Variants of a minibinder against the XerC core-binding domain

The target is the core-binding domain of tyrosine recombinase XerC from Rickettsia africae.

Target sequence: TSIQALINKWQKYLVLQRNYSNHTVISYNNDLKHFLEFMNYYNSELVTINHIKTADIRLIRSWLAKRNCDNFTASSISRGLSAVKNFYRFLE

Starting binder: QLTMSELENDPELQDMVAQIAYNQLQNGGDPDDPNDPPPPPKDLPPDPPDPPLLDFFKDAAKKKNMSFSDYKKGFKKAWKAFWRKPQ

Backbone model:
């Protein structure tokens, strides 16, 4: 029930059920990693399963604002949103 | 609880992404991000990533002197498609 076990299940979902290329799986994994690192910052502690399940719209807005302040492009931000969208659909 | 409907229907999130993208467009922002993954090898099957937003950004970059009001109308349509359609 660790965060890594959840991420591993999601990565298998991307490959086996969604049939995404290795390129897309790597991209989504990198984007989720950045999102989870932001959650560590936002919550001031290592991310837990509970943090993931209780994330709200304010966290997403804060994440995107920080990405913009760090000079990520709109395309990169949009791809990050895609990865987060996919991840939360998988969790449903 | 975070849901796809909540994300799609949050006007502040929508306006934030629209404004970020529009400001970068107006400032001649670099479309290449060094943190972006490299393009896929041509022998791999094509992924269906997020074409509604990405396609919209590419199309908007081709136009000049687009007002934010006109941009936002197109963005809203792409935003709905991004959240409602599966990959």
């Amino acid at each position: 029930t660790s965060i890594q076990a959840l991420i591993n299940k999601w990565q298998k979902y991307l490959v086996l059920q969604r049939n995404y290329s290795n390129h897309t799986v790597i991209s989504y994994n990198n984007d989720l990693k950045h999102f989870l690192e932001f959650m560590n910052y936002y919550n001031s502690e290592l991310v837990t399963i509970n943090h993931i399940k209780t994330a709200d719209i304010r966290l997403i807005r804060s994440w995107l604002a920080k990405r913009n302040c760090d000079n990520f492009t709109a395309s990169s931000i949009s791809r990050g949103l895609s990865a987060v969208k996919n991840f939360y659909r998988f969790l449903e | 609880q975070l849901t796809m409907s909540e994300l799609e229907n949050d006007p502040e999130l929508q306006d934030m992404v629209a404004q970020i993208a529009y400001n970068q467009l107006q400032n001649g922002g670099d479309p290449d991000d060094p943190n972006d993954p490299p393009p896929p090898p041509k022998d791999l099957p094509p992924d269906p990533p997020d074409p509604p937003l990405l396609d919209f950004f590419k199309d908007a970059a081709k136009k000049k002197n687009m007002s934010f009001s006109d941009y936002k109308k197109g963005f809203k349509k792409a935003w709905k498609a991004f959240w409602r359609k599966p990959q």

All structures and outcomes here are computed predictions, untested by experiment.

What happens when the starting binder takes I20L, D33P and P39D? Its helical I20 rests on target N68, while loop residues D33 and P39 meet target T73 and graze H23, respectively. The predicted effect is neutral, so the start is retained. L20 adds target A74 and I77, P33 keeps T73, and D39 forms a salt bridge with R79. The extra contacts bring no evident benefit.

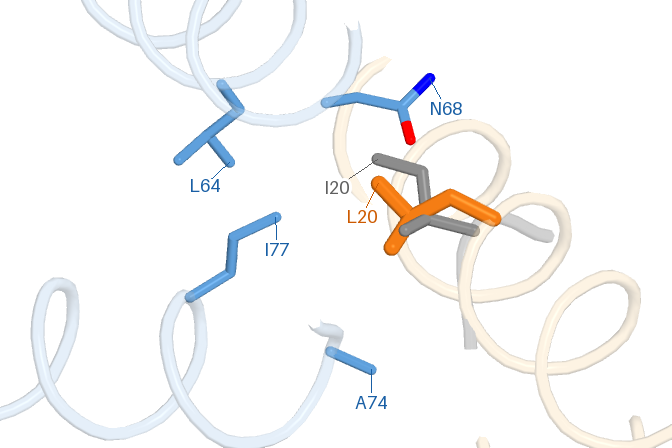
I20L beside target L64, N68, A74 and I77, with the old side chain gray, the new one orange and target residues blue. In every panel, a dashed line is a polar contact in that particular model; the text goes by what most predictions agree on, which may be fewer bonds.

How do Q1S, K63R and P86S fare? All lie in binder loops: Q1 brushes target K53 and A55, P86 brushes R89, and K63 has no stable partner. This variant is a far poorer predicted binder and is dropped. It cannot be placed reliably on the target, which such faint original contacts do not explain.

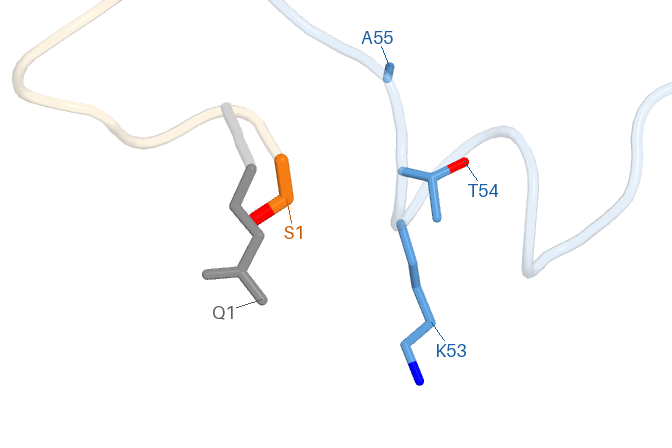
Q1S with target K53, T54 and A55.

What if Q1S, near target K53 and A55, is paired with L54Y? L54, in the binder's third helix, skims target S75 and R79. The calculation slightly favors the pair, making this the best design so far. S1 keeps its light contacts, Y54 skims only S75, and binder M16 gains target A65. Neither change can be credited alone, but S1 is evidently tolerable.

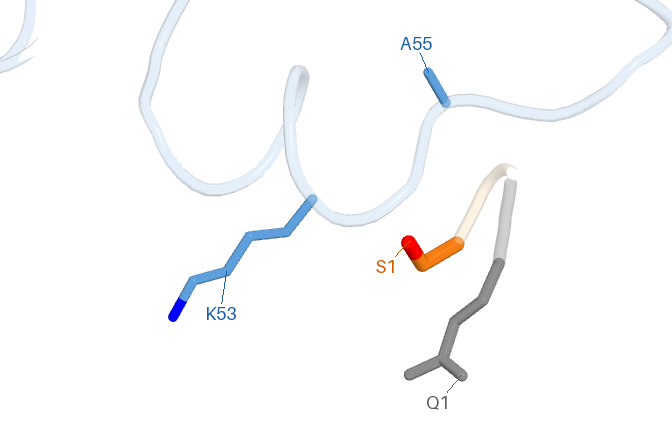
Q1S with target K53 and A55.

What do P38Y and Q87Y do to this new design? Binder loop residue P38 grazes target H23, and terminal Q87 now holds no lasting contact. The predicted effect is strongly negative, and both are discarded. No dependable binding arrangement emerges. Replacing a rigid proline with a bulky aromatic may disturb the loop, though either tyrosine could be responsible.

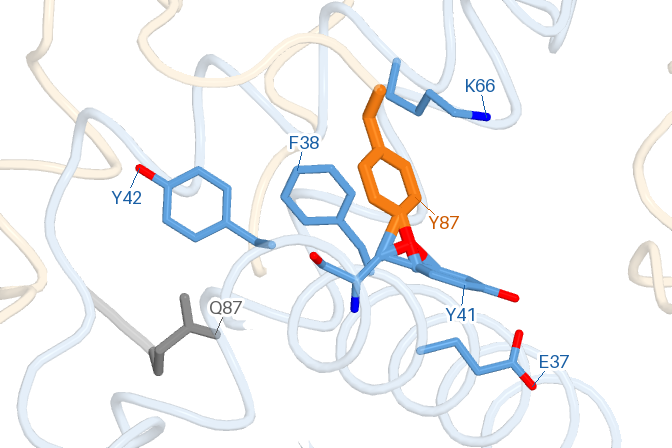
Q87Y, with the old binder laid onto the new pose, near target E37, F38, Y41, Y42 and K66.

How does the binder respond to V17F and F57M? V17, in its second helix, only just reaches target L64 and L81, while F57, in the third, lies against A74. Predicted binding is about the same, so neither is kept. F17 nestles among target L64, A74, I77, S78 and L81, and M57 retains A74. The added packing may be offset by removing the ring at 57, or by contacts lost from binder M16 and D33.

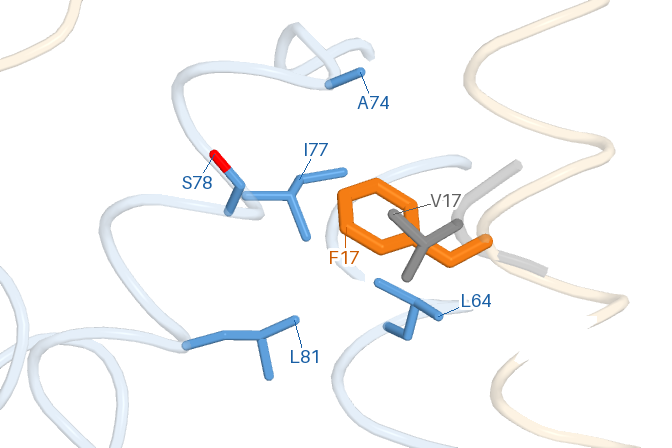
V17F with target L64, A74, I77, S78 and L81.

And if F57M comes with M16L? Binder M16, in the second helix, lies across target R61, L64 and A65, and F57 touches A74. The calculation has no real preference, and the best design so far stands. The binder shifts: L16 loses target R61, M57 has no regular partner, and S1 makes backbone hydrogen bonds with target K53 and A55. Gains and losses may cancel.

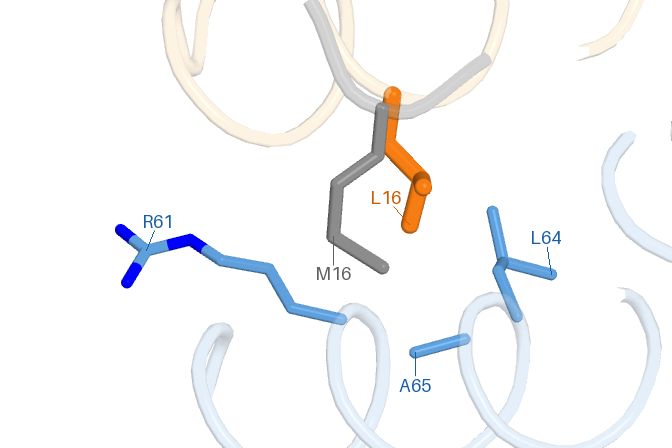
M16L with target R61, L64 and A65.

What follows from L7I, A21W and P48T? In the binder, first-helix L7 contacts target I57 and I60, second-helix A21 grazes A74, and loop residue P48 sits on Y20. The variant is heavily disfavored by the calculation and set aside. I7 keeps only target I57, W21 presses on A74 and S78, and T48 moves to Y28. Binder L2, L13 and M16 also lose contacts, so the branched isoleucine or large tryptophan may unseat the first two helices.

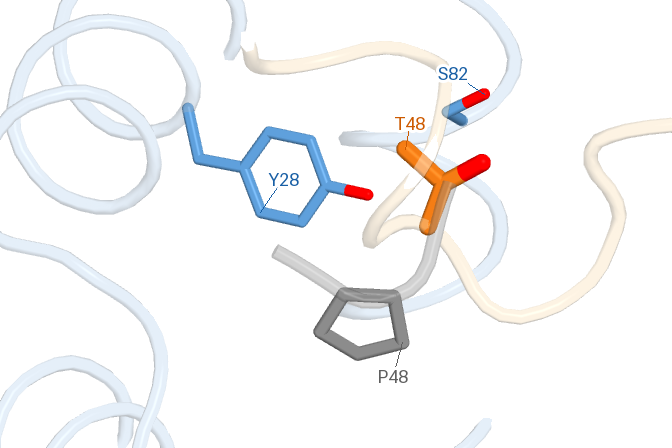
P48T, with the old binder laid onto the new pose, near target Y28 and S82.

Where do M4E and P48V lead? Binder M4, in the first helix, leans on target K85 and R89, and P48 on Y20. Predicted binding hardly moves, and the changes are left behind. E4 still meets target K85 and forms a salt bridge with R89, while V48 finds no partner. The charge pair may merely compensate for losses, including the backbone hydrogen bond from binder W83 to R89.

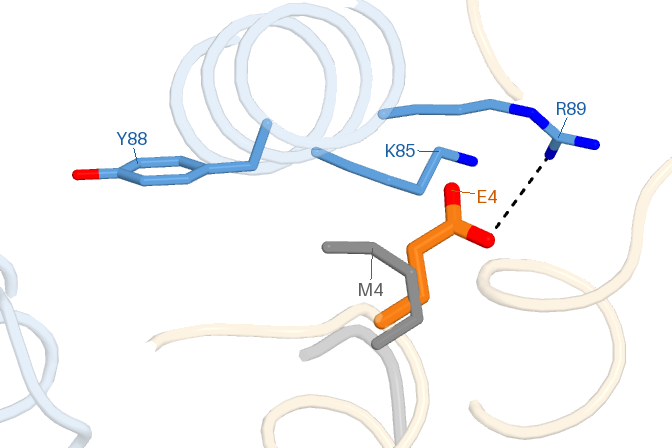
M4E with target K85, Y88 and R89.

What about I20R, P39N and F57T? Binder I20 touches target N68, P39 brushes H23, and F57 meets A74. The result is an equally good predicted binder, which is not adopted. R20 hydrogen-bonds to the target backbone at N71 and F72 and contacts A74, while N39 and T57 sit idle. Binder Q24 loses its bond to F72 and its packing against A74, so arginine seems to trade one set of interactions for another.

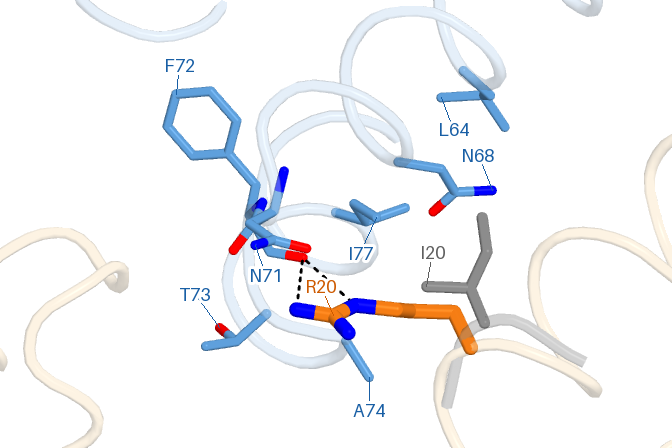
I20R with target N68, N71, F72 and A74.

How does V17F behave alongside P52A? Binder V17 lightly touches target L64 and L81, and P52, in the third helix, has no persistent contact. The predicted effect is positive, and this becomes the best design so far. F17 again meets target L64, A74, I77, S78 and L81, while A52 stays unengaged. The binder shifts, bringing its P49 onto target T24 and Y28. The ring probably suits this largely nonpolar patch, but since it gave no gain with F57M, retaining F57 or replacing P52 may matter too.

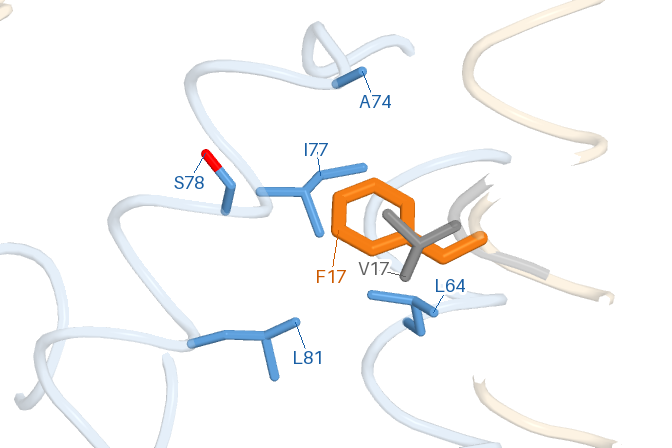
V17F amid target L64, A74, I77, S78 and L81.

What is the effect of adding L2Y, L7V and P49L? Binder L2 pairs its backbone with target A55 and contacts D56, I60 and Y88. L7 touches target I57 and I60, and loop residue P49 touches Y20, T24 and Y28. The calculation is indifferent, so none carries forward. V7 and L49 keep the same partners. Y2 disengages, but binder T3 takes over target A55 and Y88, which may cushion the loss.

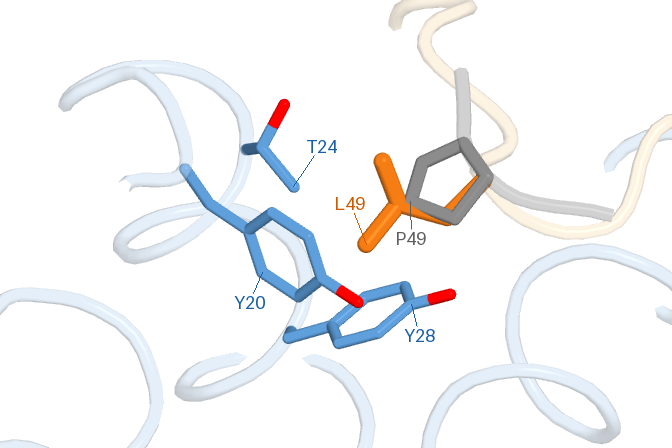
P49L with target Y20, T24 and Y28.

What comes of the binder loop changes P38N, P48D and K85P? Neither proline now holds the target steadily, and binder K85 only skims target R89. This is a slightly better predicted binder, and all three are kept. N38 hydrogen-bonds to target D31 and H34, rests against H34 and F72, and bonds through its backbone to R79. D48 and P85 add no contacts, so the polar network at N38 is the likeliest cause, though it is not tested alone.

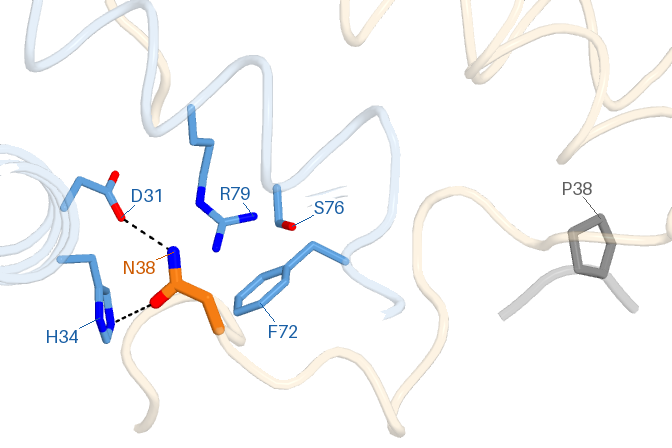
P38N, with the old binder laid onto the new pose, near target D31, H34, F72, S76 and R79.

How do S1W and I20V compare with that design? Binder S1 brushes target K53 and A55, and I20 rests on N68. The calculation disfavors the pair, and it is dropped. W1 spreads over target I52, K53, Y88 and L91, and V20 retains N68. These contacts do not explain the decline, though valine's weak preference for helices could contribute.

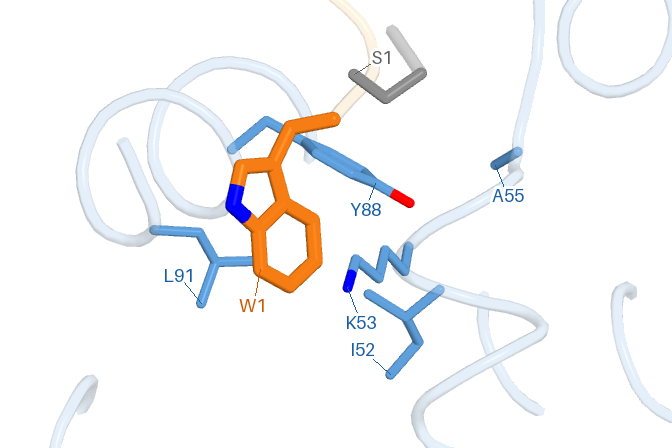
S1W with target I52, K53, A55, Y88 and L91.

What happens with F17I, P41L and F57H? Binder F17 contacts target L64, A74, I77 and S78. Loop residue P41 lies on target H23, I26 and S27, with a backbone hydrogen bond to H23, and F57 covers A74 and S75. The predicted effect is sharply negative, and the variant is rejected. I17 reaches only target L64, L41 scarcely meets H23, and H57 keeps A74 while hydrogen-bonding to S78. Lost packing at both 17 and 41 plausibly outweighs that bond.

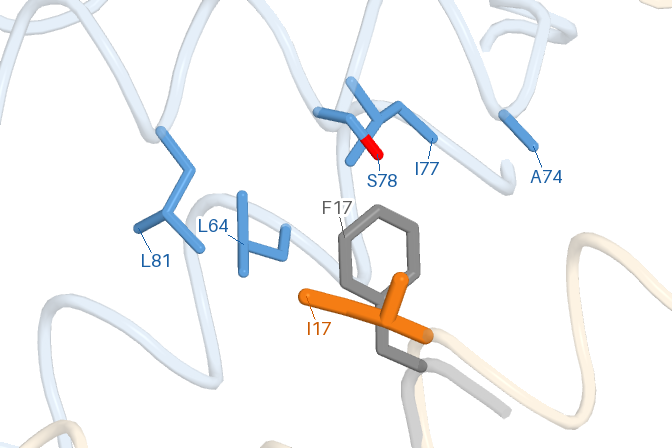
F17I with target L64, A74, I77, S78 and L81.

The best design overall, a far better predicted binder than the start, carries Q1S, V17F, P38N, P48D, P52A, L54Y and K85P: SLTMSELENDPELQDMFAQIAYNQLQNGGDPDDPNDPNPPPKDLPPDDPDPALYDFFKDAAKKKNMSFSDYKKGFKKAWKAFWRPPQ

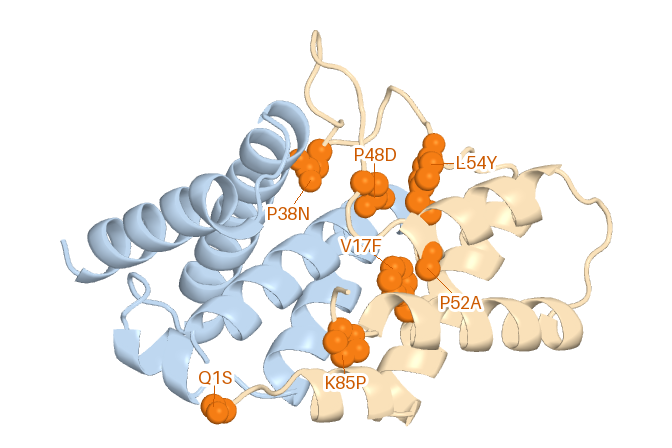
The final complex, target pale blue and binder pale orange, with side chains that differ from the start as orange spheres.

The predictions favor a broad nonpolar face: binder L2, L7 and L13 along target I57, I60 and L64, a phenylalanine at 17 between target L64 and I77, and binder W79, F82 and W83 on target L81. Polar contacts surround it, with binder D10 and E12 pairing with target R61, D50 with K85, and Q24 bonding to the backbone of F72 and A74. In the binder's long loop, they favor an asparagine at 38 facing target D31 and H34, and a proline at 41 against H23.

The changes to avoid, each seen only in combination, are tryptophan at binder position 1 or 21, tyrosine at 38 or 87, isoleucine at 7 or 17, and leucine at 41. Extra contacts alone often leave predicted binding no better, particularly when they displace existing ones.